Side-chain swaps in an antibody Fv against a Thermoprotei transcription elongation factor

One arginine stood out on the target, a transcription elongation factor from Thermoprotei. It sat in a loop, where the antibody's light chain held it by charge, packing and hydrogen bonding. The heavy chain lay along that loop, an acidic helix and a second loop containing proline and cysteine.

Target sequence: MGRRKKRRKIQKRVVRIPSVFQCPNCGSVSLSVEFSKADEPGYKTARISCGRCGLRAEYPSPVPDLYQAVDVYNKFIDLFEEGRIQVTFEKPSTGEGAAEEAGESGEGS

Starting design: VH: QVQLVQSGAEVKKPGASVKVSCKASGYNSFIPKLNWVRQAPGQGLEWMGWIRTIRDRTDYAQKVQGRVTMTADTSTSTAYMDLRSLRSDDTAVYYCARPIYQKTRIVIAVWGQGTTVTVSS VL: DIVMTQTPLSLSVTPGQPASISCKSSQSLLDSNGFNLLYWYLQKPGQPPQLLIYEASNRFSGVPDRFSGSGSGTDFTLKISRVEAEDVGIYYCMQTDESPYTFGQGTKVEIK

Predicted structure:
Amino acid sequence: MGRRKKRRKIQKRVVRIPSVFQCPNCGSVSLSVEFSKADEPGYKTARISCGRCGLRAEYPSPVPDLYQAVDVYNKFIDLFEEGRIQVTFEKPSTGEGAAEEAGESGEGS
Amino acid sequence: QVQLVQSGAEVKKPGASVKVSCKASGYNSFIPKLNWVRQAPGQGLEWMGWIRTIRDRTDYAQKVQGRVTMTADTSTSTAYMDLRSLRSDDTAVYYCARPIYQKTRIVIAVWGQGTTVTVSS
Amino acid sequence: DIVMTQTPLSLSVTPGQPASISCKSSQSLLDSNGFNLLYWYLQKPGQPPQLLIYEASNRFSGVPDRFSGSGSGTDFTLKISRVEAEDVGIYYCMQTDESPYTFGQGTKVEIK
Repeated sequence: MGRRKKRRKIQKRVVRIPSVFQCPNCGSVSLSVEFSKADEPGYKTARISCGRCGLRAEYPSPVPDLYQAVDVYNKFIDLFEEGRIQVTFEKPSTGEGAAEEAGESGEGS
Repeated sequence: QVQLVQSGAEVKKPGASVKVSCKASGYNSFIPKLNWVRQAPGQGLEWMGWIRTIRDRTDYAQKVQGRVTMTADTSTSTAYMDLRSLRSDDTAVYYCARPIYQKTRIVIAVWGQGTTVTVSS
Repeated sequence: DIVMTQTPLSLSVTPGQPASISCKSSQSLLDSNGFNLLYWYLQKPGQPPQLLIYEASNRFSGVPDRFSGSGSGTDFTLKISRVEAEDVGIYYCMQTDESPYTFGQGTKVEIK
């Protein structure tokens, strides 16, 4: 008895530091990494998305649970710029739209 | 939609330096991994290297290693290739080229108009 | 360095006839994800290169369907089903599988 379980009653404010990075496609600091549980114990899957240009990618293999977003980001940059990962684009919330649909108006003019 | 516009032709003597610029304009003028490729008169294409502003990386072809510096100024959307200690066999057209997206893939598809560099004694 | 070897180096074609260009690499360009990092460019007289085919077999946007690419690993082919006057120029294959990026010697296509 007399054991102190929590010595400090410091109200820990959880600071949510956004894990956003510079997008290799558009250059905006809008790229994020989300983790989800993998089937293999001790591992997780990672998905990459850009809030500005709509880039989406799935990291090609599960990563260890202790992996940080920056670890995935650094490897993703290399894969992306070497053309070794598939990415897709979803409609961005900014309404940028696919330029190729709008650009096809030139065939009529 | 993105265009690359290069600086004008240069005539240099052996031992001099040349600095070629490549300015991106149009939609999404961010300069990702930018390649430099040269072509000597009547010859094929020769890759010189690339520069990437994310994490400040460069990769140079061995043939020009030690003589070339590639830089970029993101505030002006302009990249530079500085080739020093020029020799007559550096006479070439110098191109910058950048990737764009095609469907799910990144492809090197946008090329500058080329910059002729002539090195003569 | 990956050596890229094109054949033939020169090709004279009657308008409307097919053309075929071979590109062989000194090592496989097929990555672990199944992508062939092999590209075909056309350089028309006085112009920069323009992309025709990416990743061995995919036509780039705006490229006519008379252009097709095939092959995998070390052996690749560009085919033009019916050559037109606007197809004149030098065709290059290029790899980006490893640094330094390398091109074939080029194939000059002319109309006879």

Every structure and binding outcome here was computed, and none was measured. Numbering is sequential along each chain; binder residues are marked heavy or light, and all others are the target's.

Step 1. Heavy F30N replaced a CDR-H1 ring that lay against P24, N25, C26 and G27. With this swap, engagement was predicted to be impaired. No reliable pose emerged, but a small amide probably covered the loop less well than a ring.

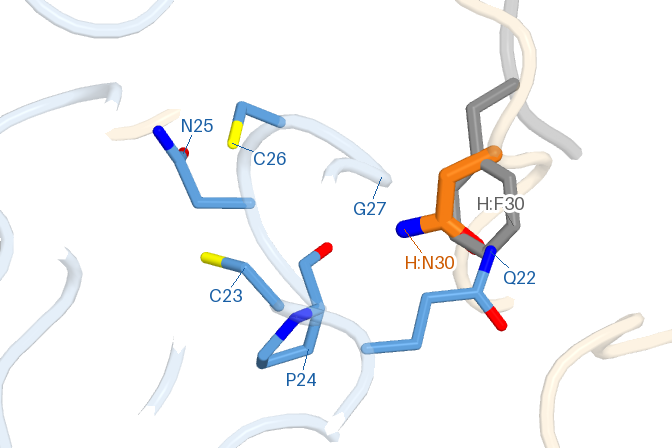
Heavy F30N, with the old side chain gray, the new one orange and target residues Q22 to G27 blue. The close-ups each come from a single predicted structure, whose polar contacts are dashed; the text follows the consensus of the predictions, so the two can differ.

Step 2. Heavy F30I/R105I changed the same ring and a CDR-H3 arginine that hydrogen-bonded to the backbone of G83 and I85. The variant ended up a weaker predicted binder than the start. Its placement was uncertain, and the cost could not be assigned to either swap.

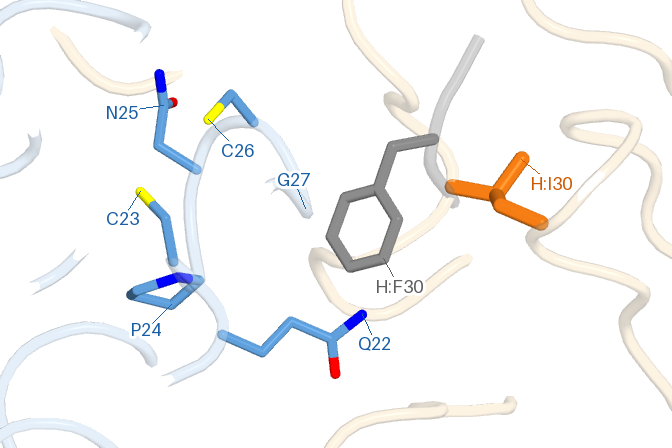
Heavy F30I beside target residues Q22 to G27.

Step 3. Light D97Q neutralized a CDR-L3 aspartate that held R84 by a salt bridge and a backbone hydrogen bond. The computed outcome was essentially no change in binding. The glutamine made no lasting contact, while heavy R55 gained packing on I77, so this charge pair seemed dispensable. The start remained the best design so far.

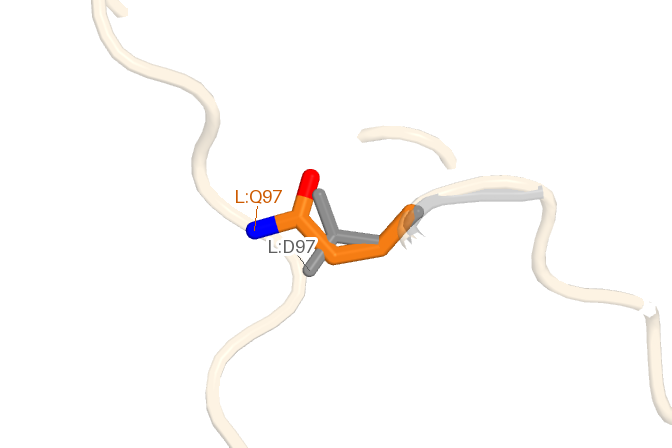
Light D97Q, with the old binder laid onto the new pose and no target residue near enough to draw.

Step 4. Heavy N28V removed a CDR-H1 amide that hydrogen-bonded to the backbone of N25. In this binder, the swap reduced predicted binding. The pose was unresolved, though valine's side chain cannot hydrogen-bond, which may have mattered.

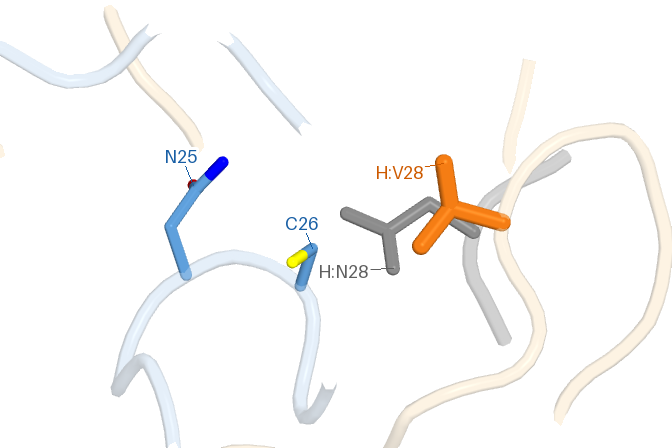
Heavy N28V near target N25 and C26.

Step 5. Heavy I106M altered a CDR-H3 residue resting on F80. Introducing it left the expected affinity about unchanged, and it was not kept. Methionine also rested on F80, suggesting that either hydrophobic shape would serve.

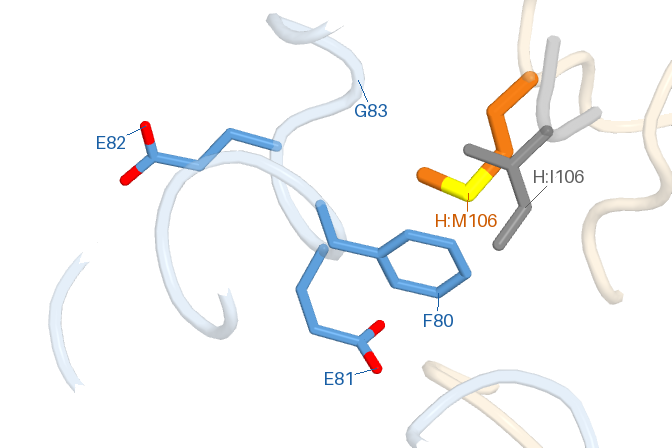
Heavy I106M with target residues F80 to G83.

Step 6. Heavy F30Y/P32S changed the ring covering P24 to G27 and a CDR-H1 proline that only grazed P24. Engineered into the start, the pair greatly tightened modelled binding and became the best design so far. The tyrosine hydrogen-bonded to Q22 while still covering P24, C26 and G27, and the serine touched P24 and bonded to its backbone. Heavy N28 gained a hydrogen bond to N25 and heavy R52 a salt bridge to E82, while heavy Y101 left F80. The added hydroxyls plausibly anchored the loop, but neither swap was tested alone.

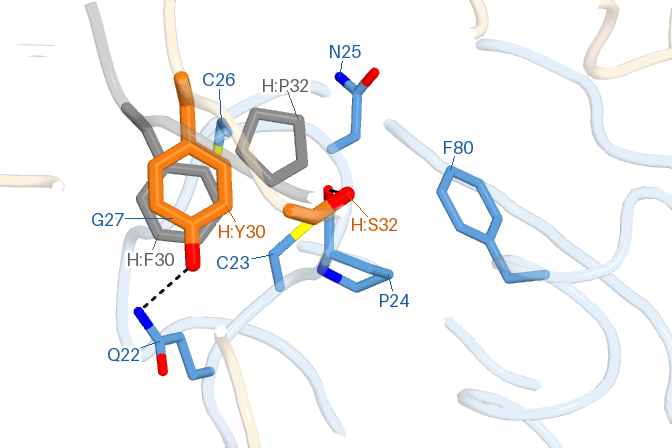
Heavy F30Y/P32S with target residues Q22 to G27 and F80.

Step 7. Heavy N28Y put a large ring in place of the amide bonded to N25. With this swap, engagement was predicted to be severely impaired. No dependable pose was found. Together with the valine result, this suggested a need for a compact polar residue.

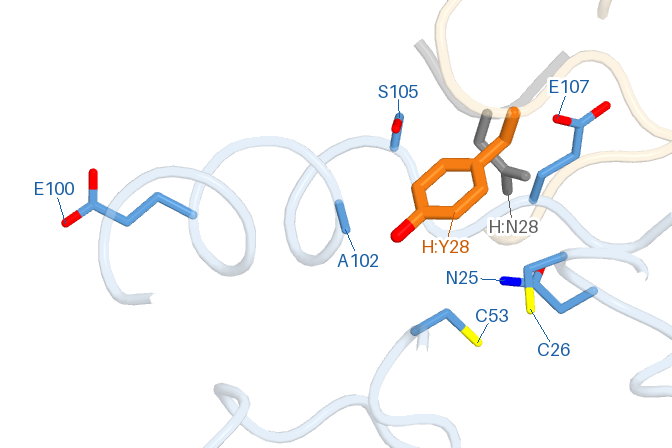
Heavy N28Y with target residues including N25, C26 and C53.

Step 8. Heavy R52I replaced a CDR-H2 arginine that lay against E81 and formed salt bridges with D78, E81 and E82. The variant ended up a weaker predicted binder. Isoleucine still touched E81, and heavy S32 gained a hydrogen bond to it, but this apparently did not make up for losing a long, positive side chain beside the acidic helix.

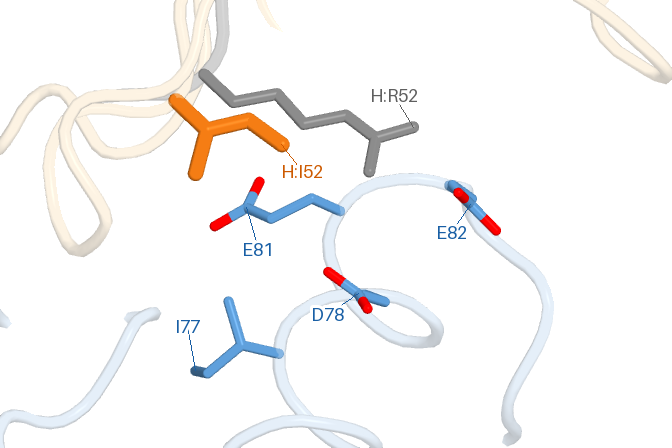
Heavy R52I facing target I77, D78, E81 and E82.

Step 9. Heavy I54Y enlarged a CDR-H2 residue that sat against P24. The computed outcome was a steep decline in binding. The complex could not be placed with confidence; perhaps the ring was too bulky to fit between loop and helix.

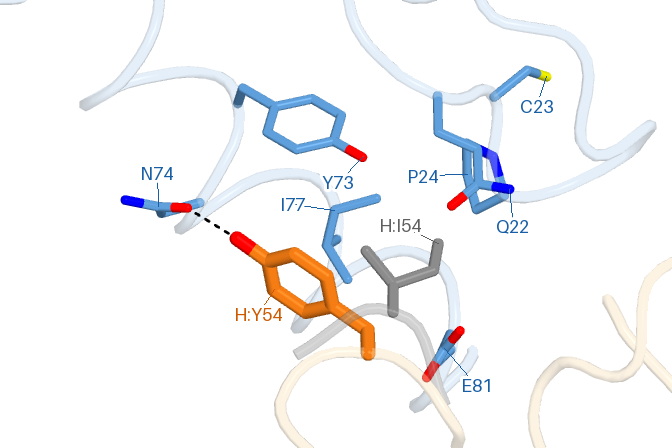
Heavy I54Y among target residues including Q22, P24, Y73 and I77.

Step 10. Heavy K33S shortened a CDR-H1 lysine that touched E81 and hydrogen-bonded to its backbone. In this binder, the swap boosted predicted binding and was carried forward. Serine made no persistent contact, heavy Y30 left P24, and heavy R52 lost its salt bridges to E81 and E82. These losses did not explain the gain.

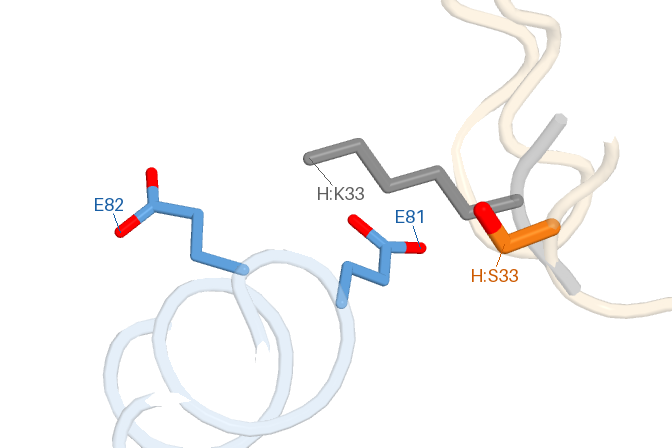
Heavy K33S near target E81 and E82.

Step 11. Heavy N28S/S32H changed the residues that touched and hydrogen-bonded to N25 and P24, respectively. Introducing the pair decreased the expected affinity. Heavy S28 had no stable contact, heavy H32 lay against P24 and F80 without the backbone bond, and heavy Y30 regained P24. Extra packing seemed a poor substitute for hydrogen bonds, although each swap's share was unknown.

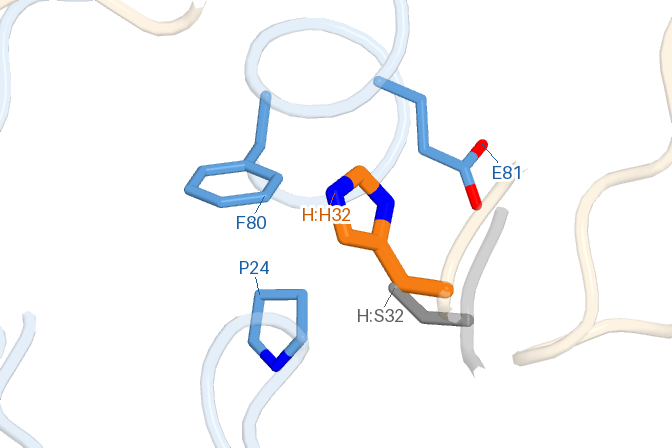
Heavy S32H with target P24, F80 and E81.

Step 12. Light F60N changed a CDR-L2 residue with no regular target contact. Engineered into the best design so far, it roughly preserved modelled binding and was not kept. Light F35 gained contact with R84, but the asparagine engaged nothing, as expected for a peripheral position.

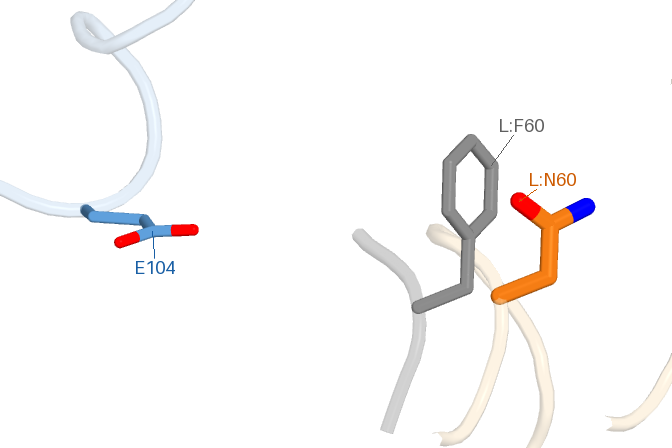
Light F60N with target E104.

Step 13. Heavy I54N/light R59S changed the isoleucine now resting on Q22, P24 and I77, and a CDR-L2 arginine without a settled contact. With both swaps, engagement was predicted to be impaired. The pose shifted: the asparagine touched P24 and hydrogen-bonded to E81, while the serine stayed free. Despite new packing elsewhere, heavy N28 lost its bond to N25, heavy R105 its bond to I85, and light L37 its contact with R84. Polarity at heavy 54 was the likelier cause, but it was not isolated.

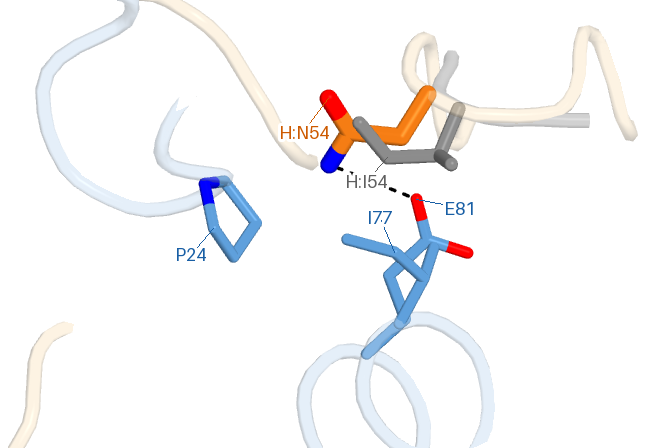
Heavy I54N with target P24, I77 and E81, the old binder laid onto the new pose.

Step 14. Heavy Y101V trimmed a CDR-H3 ring that touched V87, F89 and E100. The variant ended up a stronger predicted binder and became the best design so far. Valine kept V87 and F89, heavy I106 reached G83, light F35 met R84, and heavy N28 bonded to the backbone of N25. The smaller hydrophobic group may have let neighbouring loops settle closer.

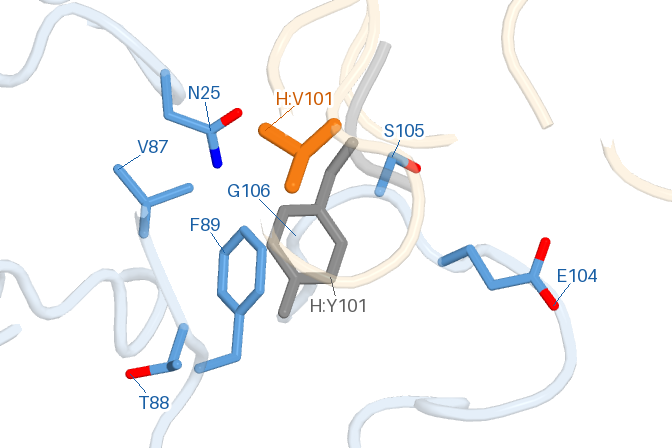
Heavy Y101V with target residues including V87, T88 and F89.

Step 15. Light N33Y replaced a CDR-L1 amide hydrogen-bonded to the backbone of R84. The computed outcome was no appreciable change in binding, so the asparagine stayed. Tyrosine lay against P60, L79 and R84, and heavy N28 lost its packing on N25. The added surface perhaps offset the lost bond.

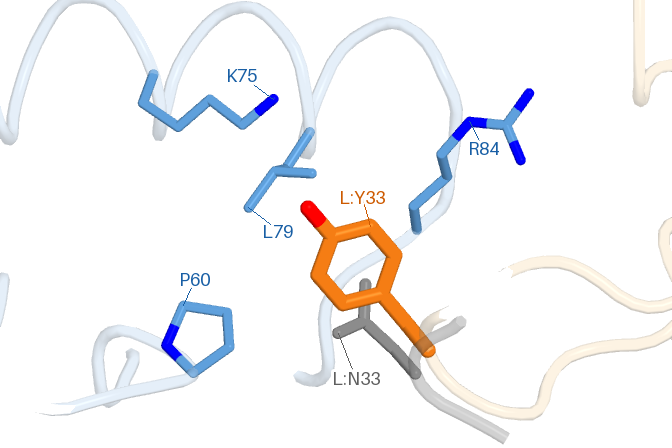
Light N33Y with target P60, K75, L79 and R84.

Step 16. Heavy R55Q neutralized a CDR-H2 arginine that bonded to the backbone of N74, touched I77 and paired with D78. In this binder, the swap hardly altered predicted binding and was not kept. Glutamine retained only I77, heavy Y30 regained P24, and heavy N28 lost packing and a hydrogen bond with N25. The salt bridge appeared to add little overall.

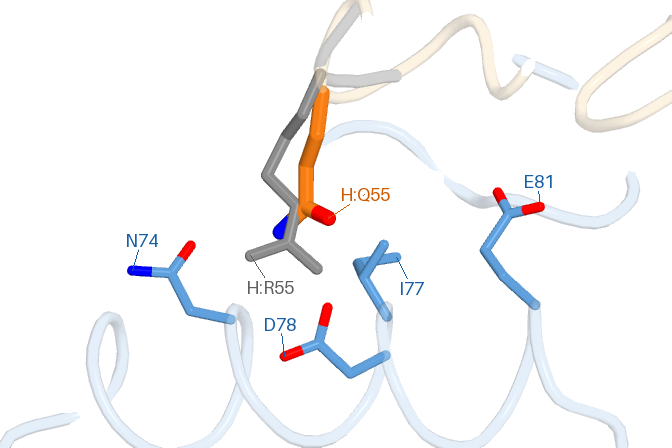
Heavy R55Q facing target N74, I77, D78 and E81.

Step 17. Heavy Y30L/T104Y changed the tyrosine that bonded to Q22 and covered C26 and G27, and a CDR-H3 threonine that touched Q86 and paired backbones with V87. Introducing both decreased the expected affinity. Leucine covered P24, C26 and G27 without the Q22 bond, while heavy Y104 kept the threonine's contacts and added T88. Heavy R52 paired with E82, and heavy R55 packed against N74. Losing the ring and its hydroxyl at heavy 30 was a plausible cause, though the swaps were not separated.

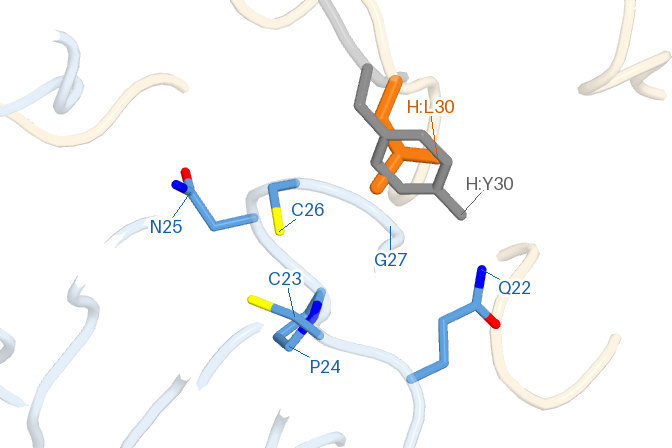
Heavy Y30L beside target residues Q22 to G27.

The best design overall came from step 14. It carried heavy F30Y/P32S/K33S/Y101V and was predicted to bind far better than the start, with a confidently modelled interface.

Final design: VH: QVQLVQSGAEVKKPGASVKVSCKASGYNSYISSLNWVRQAPGQGLEWMGWIRTIRDRTDYAQKVQGRVTMTADTSTSTAYMDLRSLRSDDTAVYYCARPIVQKTRIVIAVWGQGTTVTVSS VL: DIVMTQTPLSLSVTPGQPASISCKSSQSLLDSNGFNLLYWYLQKPGQPPQLLIYEASNRFSGVPDRFSGSGSGTDFTLKISRVEAEDVGIYYCMQTDESPYTFGQGTKVEIK

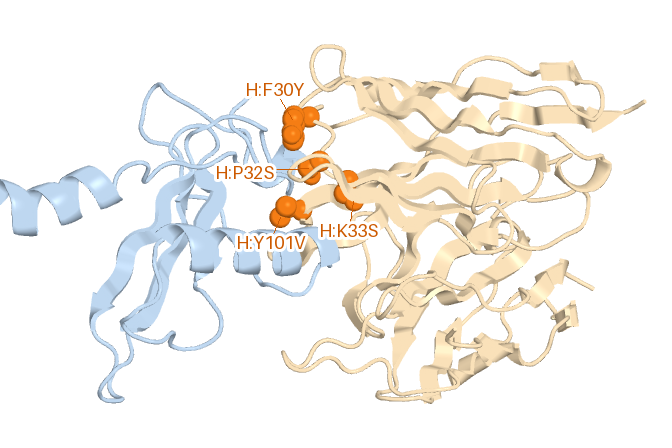
The final complex, with the target pale blue, the binder pale orange and side chains that differ from the start as orange spheres.

Along the target's Q22 to G27 loop, the predictions favored an aromatic ring flanked by small hydrogen-bonding residues: asparagine at heavy 28, and tyrosine at heavy 30 together with serine at heavy 32. By the acidic helix, they favored arginine at heavy 52, a compact hydrophobic isoleucine at heavy 54, and serine over lysine at heavy 33. Around F80, V87 and F89, they favored valine at heavy 101 and accepted isoleucine or methionine at heavy 106, while heavy T104 and R105 held the target backbone.

The light chain surrounded R84 but tolerated individual swaps, and the salt bridges from light D97 and heavy R55 each appeared optional. The predictions argued against bulky rings at heavy 28 or 54 and against hydrophobic replacements at heavy 28 or 52, and every variant lacking an aromatic ring at heavy 30 fared worse.